# Antibody side chains against a bacterial DNA-binding protein

The target, a DNA-binding protein from Gammaproteobacteria (possibly a single domain): MSKDKWNLDLCGIALFAEMCGVTYDEAAQWAEDGTVPSIQMGCFRMINLARFRDDMDRGKTIFRAGGYGDD

The starting antibody Fv: VH: QVQLQQPGTELVKPGASVKLSCKASGYTFTSHAIHWVKQRPGQGLEWIGHIFPLYDFINYNEKFKRMATLTVDKSSSTAYMQLSSLTSEDSAVYYCARRGDRGDNYFQYWGQGTSVTVSS VL: EIQMTQTTSSLSASLGDRVTISCRASQDISNYLNWYQQKPDGTVKLLIYYASNLHSGVPSRFSGSGSGTDYSLTISNLEQEDIATYFCQQGLNGIVTFGGGTKLEIK

The predicted pose of the binder on its target:
């Protein structure tokens, strides 16, 4: 498993916002309200990028609040 | 120092394609998206889209989706935009830009722009 | 998409004047409003981000203000080098839009 793949399985809010072209606040709100898959790790929250990519690869095109819970 | 380098001019015939380059330096290329912006002579700025190089994650303005294709070459830290089926309305200056480090949608870094002229 | 309007397309002013350039959004953009300077040679530079934050290296005679849908760029003590076109841009969401620009000329 390459270091790049390991780094891409969980993604901080700031990097996710950069990838999606949105503000940090919007990405953070998406994680908080379940619009995108995320994991609470202590006092900070990370995007579950592997699951996000898997769902998109399976054809998911619509993401709504409440679609995901904690992983 | 972050720099985005673009060639100055491109001359193209109607119906042809052109591939514009934006060579990035001074930062980790794969950690920031490259955005593209169009400006027709005497007109305002139009956002075309962005590409996030680490994943080739692309978002297009719907107006440009059928004629613009964004790619990157990670080994050369270069972003590309191919414009297809050009008409005189596509004559414009095309900029590449990158967001600032604070993670908001403001463009701190700009290329000098490439002037594309589509002549019959 | 969010429309950005700069109703004044050109302004003429004298050296030393205070100039205000207005920008209006079609909806509340929560201070995600940026200002750019485009010199006559086409060079584009960031001036102000998040409505009022002065970008590093920009002279303090530039300032930004406003909230909601109405924003302004103010240039105090106008200088010859301020001849340029000024654009606002909203960064609220993933669809970026710019104002039409305000060209500033010095008498």

The site centres on target Ala14 to Glu26, two helical stretches joined by a loop at Gly21 to Thr23, with Leu49 and Met56 alongside. Residues are numbered sequentially along each chain, not by an antibody scheme, and the antibody's carry VH or VL. All structures and binding effects here are computed, not measured. Each trial alters the baseline, the best design so far.

## CDR-H2 and the surrounding loops

Q: Trial 1 puts leucine in place of VH Phe52, alanine in place of VH Tyr55 and lysine in place of VL Tyr32. Might this variant be expected to bind more poorly?

A: Yes, far poorer binding is expected. In the baseline, VH Phe52 rests on target Leu15, Glu18 and Met19. VH Tyr55 lies against target Leu8, Met19, Leu49 and Arg53 and hydrogen-bonds to the Leu8 backbone, while VL Tyr32 meets target Thr23 and Asp25. The variant has no reliable pose, but removing these rings plausibly uncovers a largely hydrophobic surface.

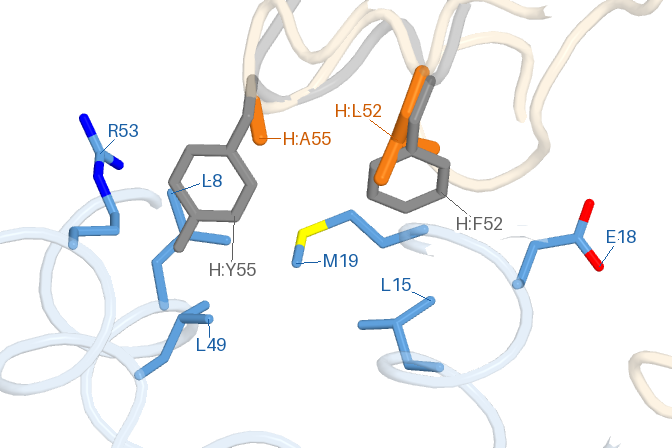
Alanine at VH 55 and leucine at VH 52 are overlaid on the baseline pose near target Leu15, Met19 and Leu49, with old side chains gray, new ones orange and target residues blue. Dashes in these pictures mark polar contacts in a single prediction; the text counts only contacts that most of the models share.

Q: Trial 2 puts valine in place of VH Ser31, alanine in place of VH Asn105 and leucine in place of VL Tyr32. What is the predicted binding consequence?

A: Decline. VH Ser31 only grazes the target, but VH Asn105 hydrogen-bonds to the target Gly21 backbone and VL Tyr32 to target Asp25. Their nonpolar replacements cannot make those bonds, a possible cause, though the new pose is uncertain.

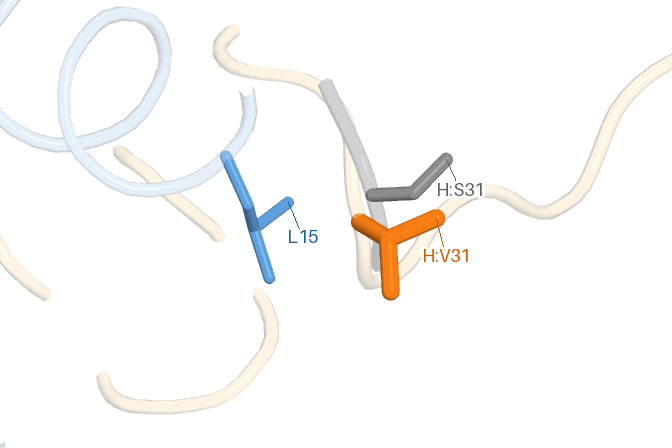
Valine at VH 31 is overlaid on the baseline pose beside target Leu15.

Q: How would binding shift in trial 3, with methionine in place of VH Leu54, glutamate in place of VH Tyr55 and aspartate in place of VL Gly94?

A: It is predicted to weaken greatly. VH Leu54 has no lasting contact, and VL Gly94 skims target Gly21 and Val22. No trustworthy pose emerges, but a carboxylate at VH 55 could be costly to bury among the target's leucines and methionine.

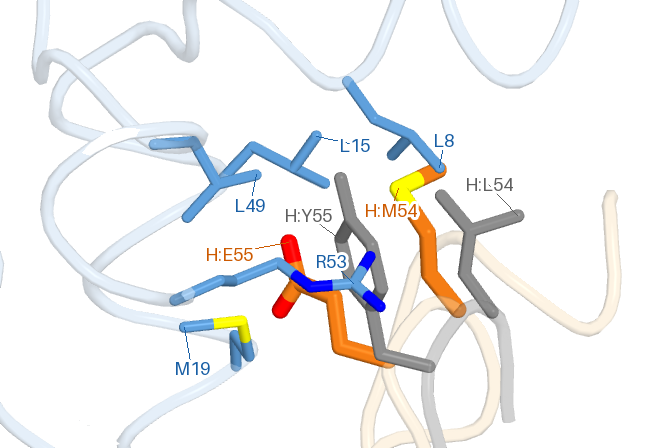
Glutamate at VH 55 and methionine at VH 54 are overlaid near target Leu8, Met19 and Leu49.

Q: Does binding get worse or better in trial 4, with leucine in place of VH Phe52, phenylalanine in place of VH Tyr55 and tyrosine in place of VL Leu92?

A: Much worse, by prediction. Phenylalanine keeps the ring but lacks the hydroxyl for the target Leu8 bond, and leucine offers target Met19 less surface. VL 92, at the rim near target Thr23 and Glu26, also grows. With the pose unresolved, the causes cannot be separated.

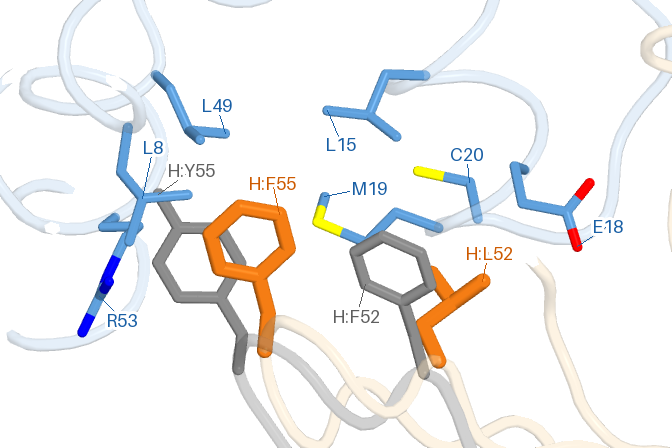
Phenylalanine at VH 55 and leucine at VH 52 are overlaid near target Leu8, Leu15 and Met19.

Q: Trial 5 puts proline in place of VH Ala33, arginine in place of VH Tyr55 and tyrosine in place of VH Phe57. Might poorer binding be expected?

A: Yes, much poorer binding is expected. The VH Ala33 backbone hydrogen-bonds to target Glu18, and proline has no amide hydrogen to donate. Arginine would bring like charge near target Arg53, and tyrosine a hydroxyl toward target Met19, Cys20 and Met56. These remain suspicions, since no pose is dependable.

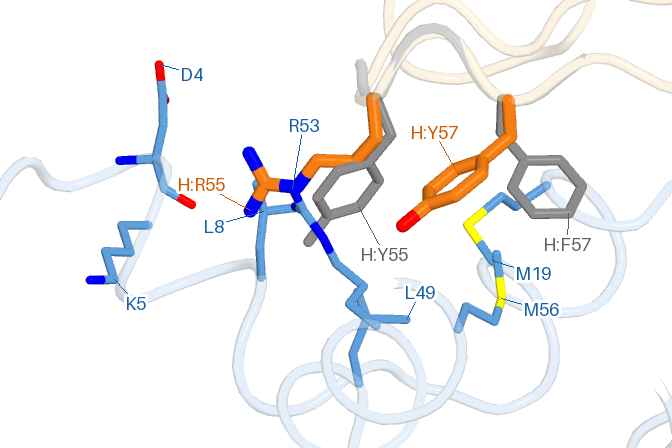
Arginine at VH 55 and tyrosine at VH 57 are overlaid near target Met19, Arg53 and Met56.

Q: Trial 6 puts tryptophan in place of VH Tyr55, isoleucine in place of VH Phe57 and isoleucine in place of VL Leu92. What is predicted for binding?

A: Decline, and a large one. All the new side chains are hydrophobic, yet the variant finds no convincing pose. The surface around target Met19 may need a particular shape as well as oily character. The baseline is still the starting design.

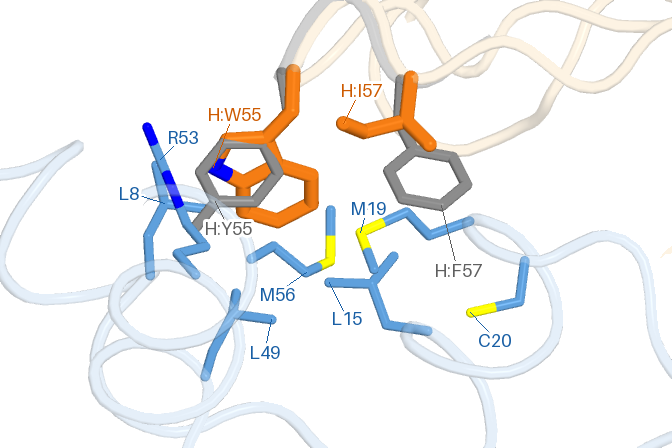
Tryptophan at VH 55 and isoleucine at VH 57 are overlaid near target Met19, Leu49 and Met56.

## CDR-H1 and CDR-H3 beside target Glu18

Q: How would binding shift in trial 7, with asparagine in place of VH Ser31 and proline in place of VH Arg102?

A: It is predicted to strengthen, and both changes enter the baseline. VH Arg102 has no consistent contact, whereas proline sits against target Ala14 and Glu18. VH Asn31, like serine, only brushes the helix. The VH Gly103 backbone now bonds to target Glu18, and VH Arg99 takes over the target Gly21 bond from VH Asn105, though VH His32 and Arg99 stop packing against Glu18. Proline may steady the loop, but it is not tested alone.

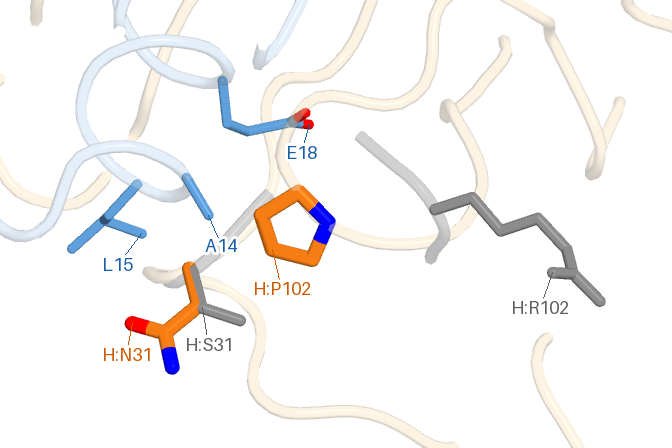
Proline at VH 102 and asparagine at VH 31 appear by target Ala14, Leu15 and Glu18, with the old binder overlaid on the new pose.

## Around target Met19 and its helix

Q: Does binding get worse or better in trial 8, with tyrosine in place of VH Phe52, lysine in place of VL Tyr32 and isoleucine in place of VL Gly94?

A: Far worse, in the computation. The added hydroxyl may fit badly where VH Phe52 covers target Leu15 and Met19, and isoleucine may crowd target Gly21 and Val22. The pose is too uncertain to show whether lysine reaches target Asp25.

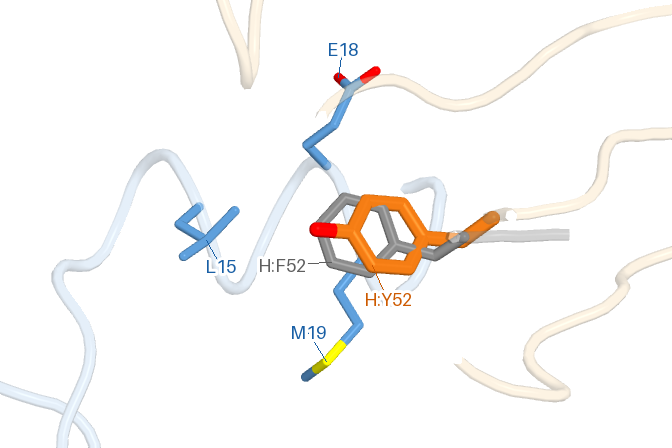
Tyrosine at VH 52 is shown with target Leu15, Glu18 and Met19.

Q: Trial 9 puts tyrosine in place of VH His50 and methionine in place of VH Phe52. Might binding be expected to suffer?

A: Yes, poorer binding is expected. Histidine bonds to the target Met19 backbone; tyrosine extends that to Cys20 and Gly21 and adds packing. Methionine keeps phenylalanine's partners. Elsewhere VH Leu54 gains target Leu15 and VL Asn93 gains target Glu26, while VH Phe57 loses target Cys20 and VL Tyr32 its bond to target Asp25. The contacts do not readily explain the decline.

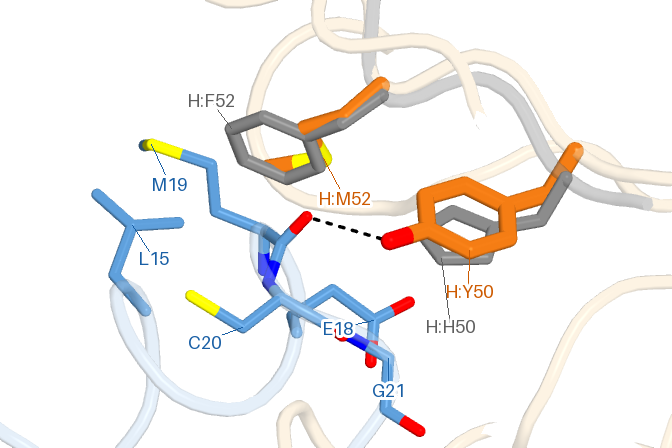
Tyrosine at VH 50 and methionine at VH 52 are shown with target Leu15, Met19 and Gly21.

Q: Trial 10 puts serine in place of VH Ala33, alanine in place of VH Pro102 and proline in place of VL Gly94. Which word describes the predicted effect on binding?

A: Decline. Serine adds a bond to the target Glu18 backbone, and VL Pro94 settles on target Val22. However, VH Ala102 reaches target Ala14 without Glu18. VH Arg99 loses its salt bridge to target Glu18 and its bond to Gly21, and VH Tyr55 leaves target Arg53. A looser CDR-H3 could be responsible.

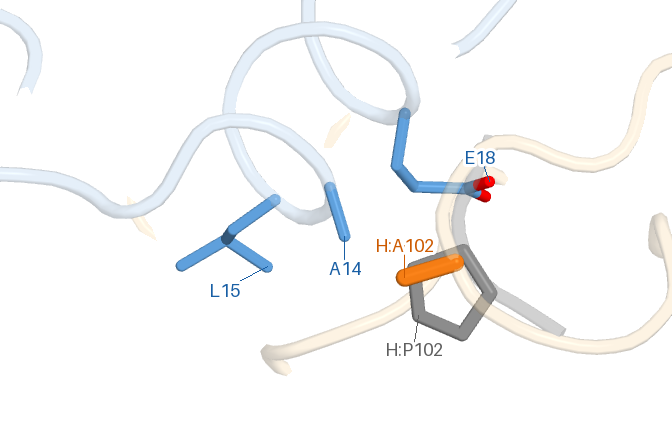
Alanine at VH 102 is shown with target Ala14, Leu15 and Glu18.

Q: How would binding shift in trial 11, with tyrosine in place of VH Phe52, valine in place of VH Phe57 and serine in place of VH Asn59?

A: It would likely weaken sharply, the prediction says. VH Asn59 hardly meets target Cys20, so suspicion falls on the phenylalanines flanking target Met19. Valine may be too short to reach target Met56, though no firm pose confirms this.

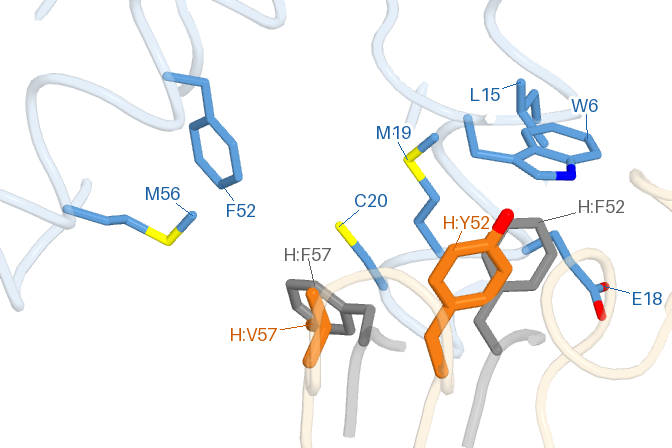
Tyrosine at VH 52 and valine at VH 57 are shown with target Leu15, Met19 and Met56.

Q: Is binding worse or better in trial 12, with serine in place of VH Asn31, leucine in place of VH Ala33 and valine in place of VH Asn105?

A: Much worse, as modelled. Serine restores the starting residue, and valine replaces a side chain resting on target Thr23. The new contacts are unknown, but leucine may be too bulky where the VH 33 backbone approaches target Glu18.

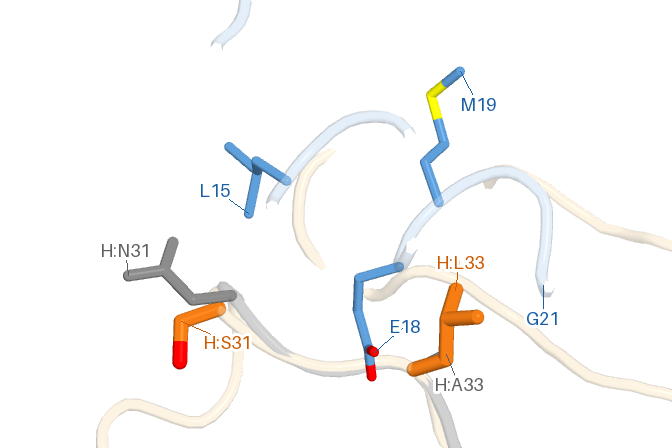
Leucine at VH 33 and serine at VH 31 are overlaid near target Leu15, Glu18 and Met19.

Q: Trial 13 puts tyrosine in place of VH Phe52 and tryptophan in place of VH Asn59. Might this variant be expected to bind more poorly?

A: Yes, far poorer binding is expected. Tyrosine keeps target Glu18 and Met19 but loses Leu15, and tryptophan still only grazes target Cys20. VH Arg99 gives up its salt bridge and its target Gly21 bond, and VH Tyr55 leaves target Arg53. New bonds from VH His50 to target Gly21 and VL Gly94 to target Glu26 apparently do not compensate. Every variant with tyrosine at VH 52 fares badly, suggesting the hydroxyl disturbs the fit.

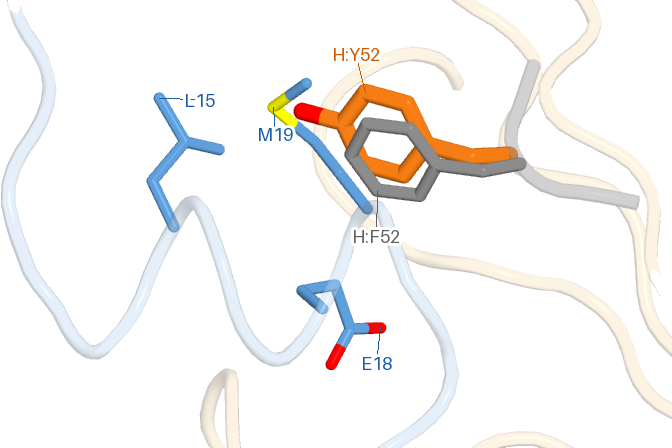
Tyrosine at VH 52 appears beside target Leu15, Glu18 and Met19.

## CDR-H3 and the CDR-H2 flank

Q: Trial 14 puts tyrosine in place of VH Pro102, phenylalanine in place of VH Gly103 and tyrosine in place of VL Gly94. What is the predicted consequence?

A: Decline, a steep one. The VH Gly103 backbone bonds to target Glu18 and to the Tyr24 backbone, a close approach that probably leaves little room for rings. No credible pose is found.

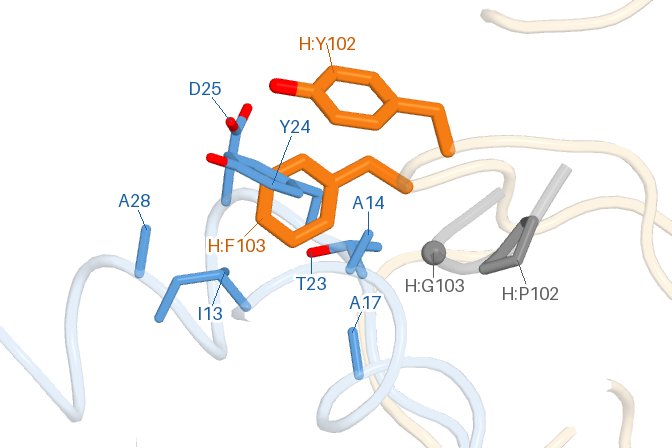
Phenylalanine at VH 103 and tyrosine at VH 102 are overlaid near target Ala14, Ala17 and Tyr24.

Q: How would binding shift in trial 15, with tyrosine in place of VH Asn31 and asparagine in place of VH Phe57?

A: It is expected to weaken greatly. A small polar amide seems poor cover for target Met19 and Met56. With the pose in doubt, the added bulk at VH 31 cannot be cleared either.

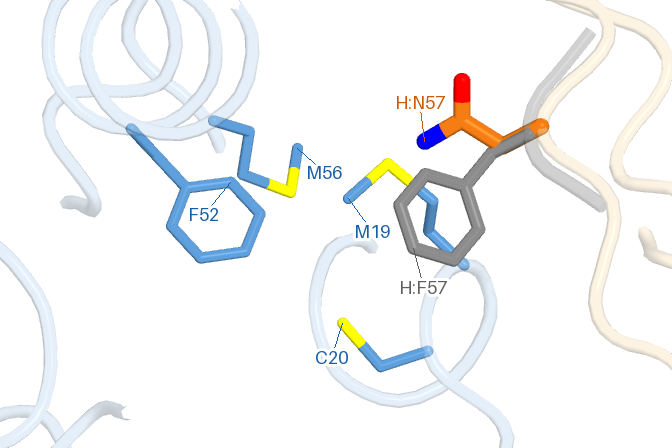
Asparagine at VH 57 is overlaid near target Met19, Cys20 and Met56.

Q: Does binding get worse or better in trial 16, with phenylalanine in place of VH Arg99, glutamine in place of VL Tyr32 and glutamine in place of VL His55?

A: Better, by prediction, and all three changes join the baseline. Phenylalanine forfeits arginine's salt bridge to target Glu18 and its bonds to the Gly21 and Val22 backbone, but still lies on Gly21. VL Gln32 keeps target Thr23 without Asp25, and VL 55 stays out of contact. The VL Asn93 backbone gains target Glu26, while VH Tyr55 loses target Arg53, VH Phe57 target Cys20 and VH Gly103 target Glu18. These contacts do not explain the gain; perhaps a ring is cheaper to bury than a charge.

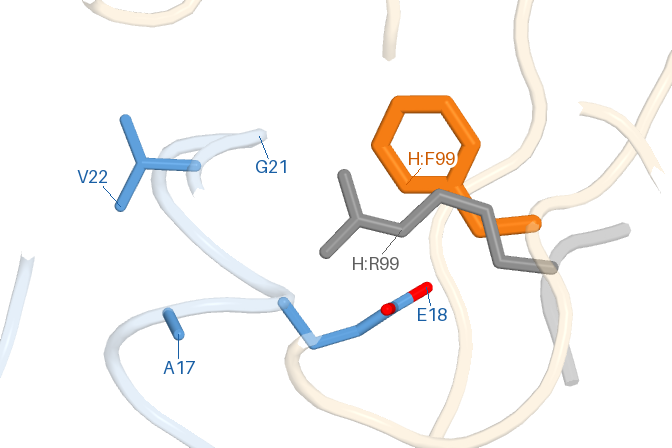
Phenylalanine at VH 99 is shown with target Glu18, Gly21 and Val22.

Q: Trial 17 puts glutamate in place of VH Asp101, glycine in place of VH Asn105 and leucine in place of VH Gln108. Might poorer binding be expected?

A: No; it is predicted to bind better, and all three changes are kept. VH 101 still only skims target Glu18, VH 105 eases off target Thr23, and VH 108 makes no stable contact. The gains lie elsewhere: VH Ala33 and Phe99 now press on target Glu18, and VH Gly103 recovers its bond to it. The changes may act together by letting CDR-H3 seat more closely.

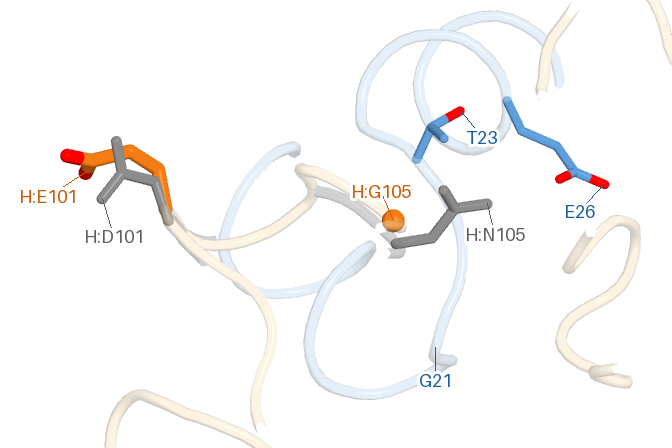
Glycine at VH 105 and glutamate at VH 101 are shown with target Gly21, Thr23 and Glu26.

Q: Trial 18 puts isoleucine in place of VH Leu54 and tyrosine in place of VH Phe57. Which word sums up the predicted effect?

A: Decline, by a wide margin. VH 54 loses its faint touch on target Leu15. Phenylalanine lies on target Met19 and Met56, but tyrosine scarcely reaches Met19, and VH Ala33 stops packing on target Glu18. The hydroxyl may be unwelcome on this nonpolar patch, though isoleucine could share the blame.

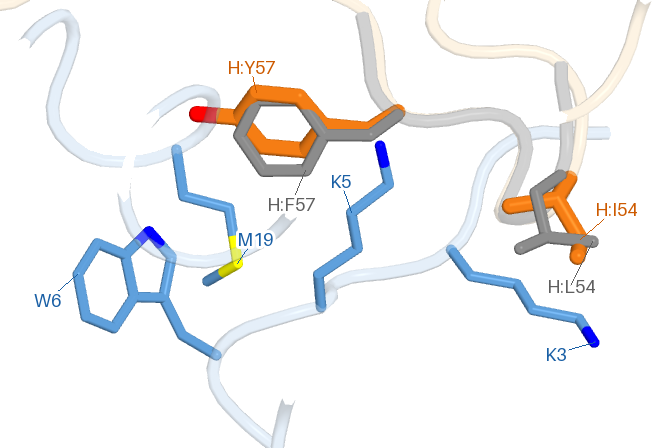
Tyrosine at VH 57 and isoleucine at VH 54 appear with target Trp6 and Met19, the old binder overlaid on the new pose.

## What the target wants from a binder

The best design comes from trial 17 and carries the changes of trials 7, 16 and 17. It is predicted to bind far better than the start, with a confidently modelled interface.

Its sequence: VH: QVQLQQPGTELVKPGASVKLSCKASGYTFTNHAIHWVKQRPGQGLEWIGHIFPLYDFINYNEKFKRMATLTVDKSSSTAYMQLSSLTSEDSAVYYCARFGEPGDGYFLYWGQGTSVTVSS VL: EIQMTQTTSSLSASLGDRVTISCRASQDISNQLNWYQQKPDGTVKLLIYYASNLQSGVPSRFSGSGSGTDYSLTISNLEQEDIATYFCQQGLNGIVTFGGGTKLEIK

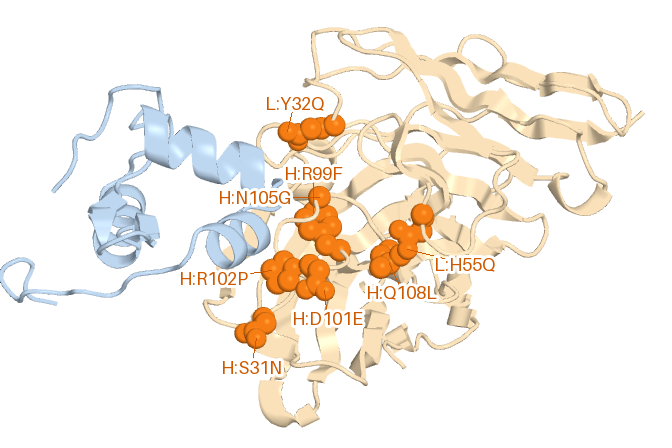
The final complex is shown with the target pale blue, the binder pale orange and side chains that differ from the start as orange spheres.

The predictions favor aromatic cover around target Met19: VH Phe52 toward Leu15, VH Tyr55 toward Leu49 and VH Phe57 toward Met56, with VH His50 bonding to the Met19 backbone. Around target Glu18 they favor backbone hydrogen bonds from small residues, VH Ala33 and Gly103, and nonpolar packing from VH Phe99 and Pro102; a salt bridge appears dispensable. At the rim, the favored design has polar contacts, from VL Gln32 to target Thr23 and from the VL Asn93 backbone to target Glu26.

The predictions disfavor replacing the CDR-H2 rings, even with close relatives, putting proline or bulk at VH 33, and crowding VH 102, VH 103 or VL 94. Because every trial combines changes, these preferences are inferred from patterns rather than isolated effects.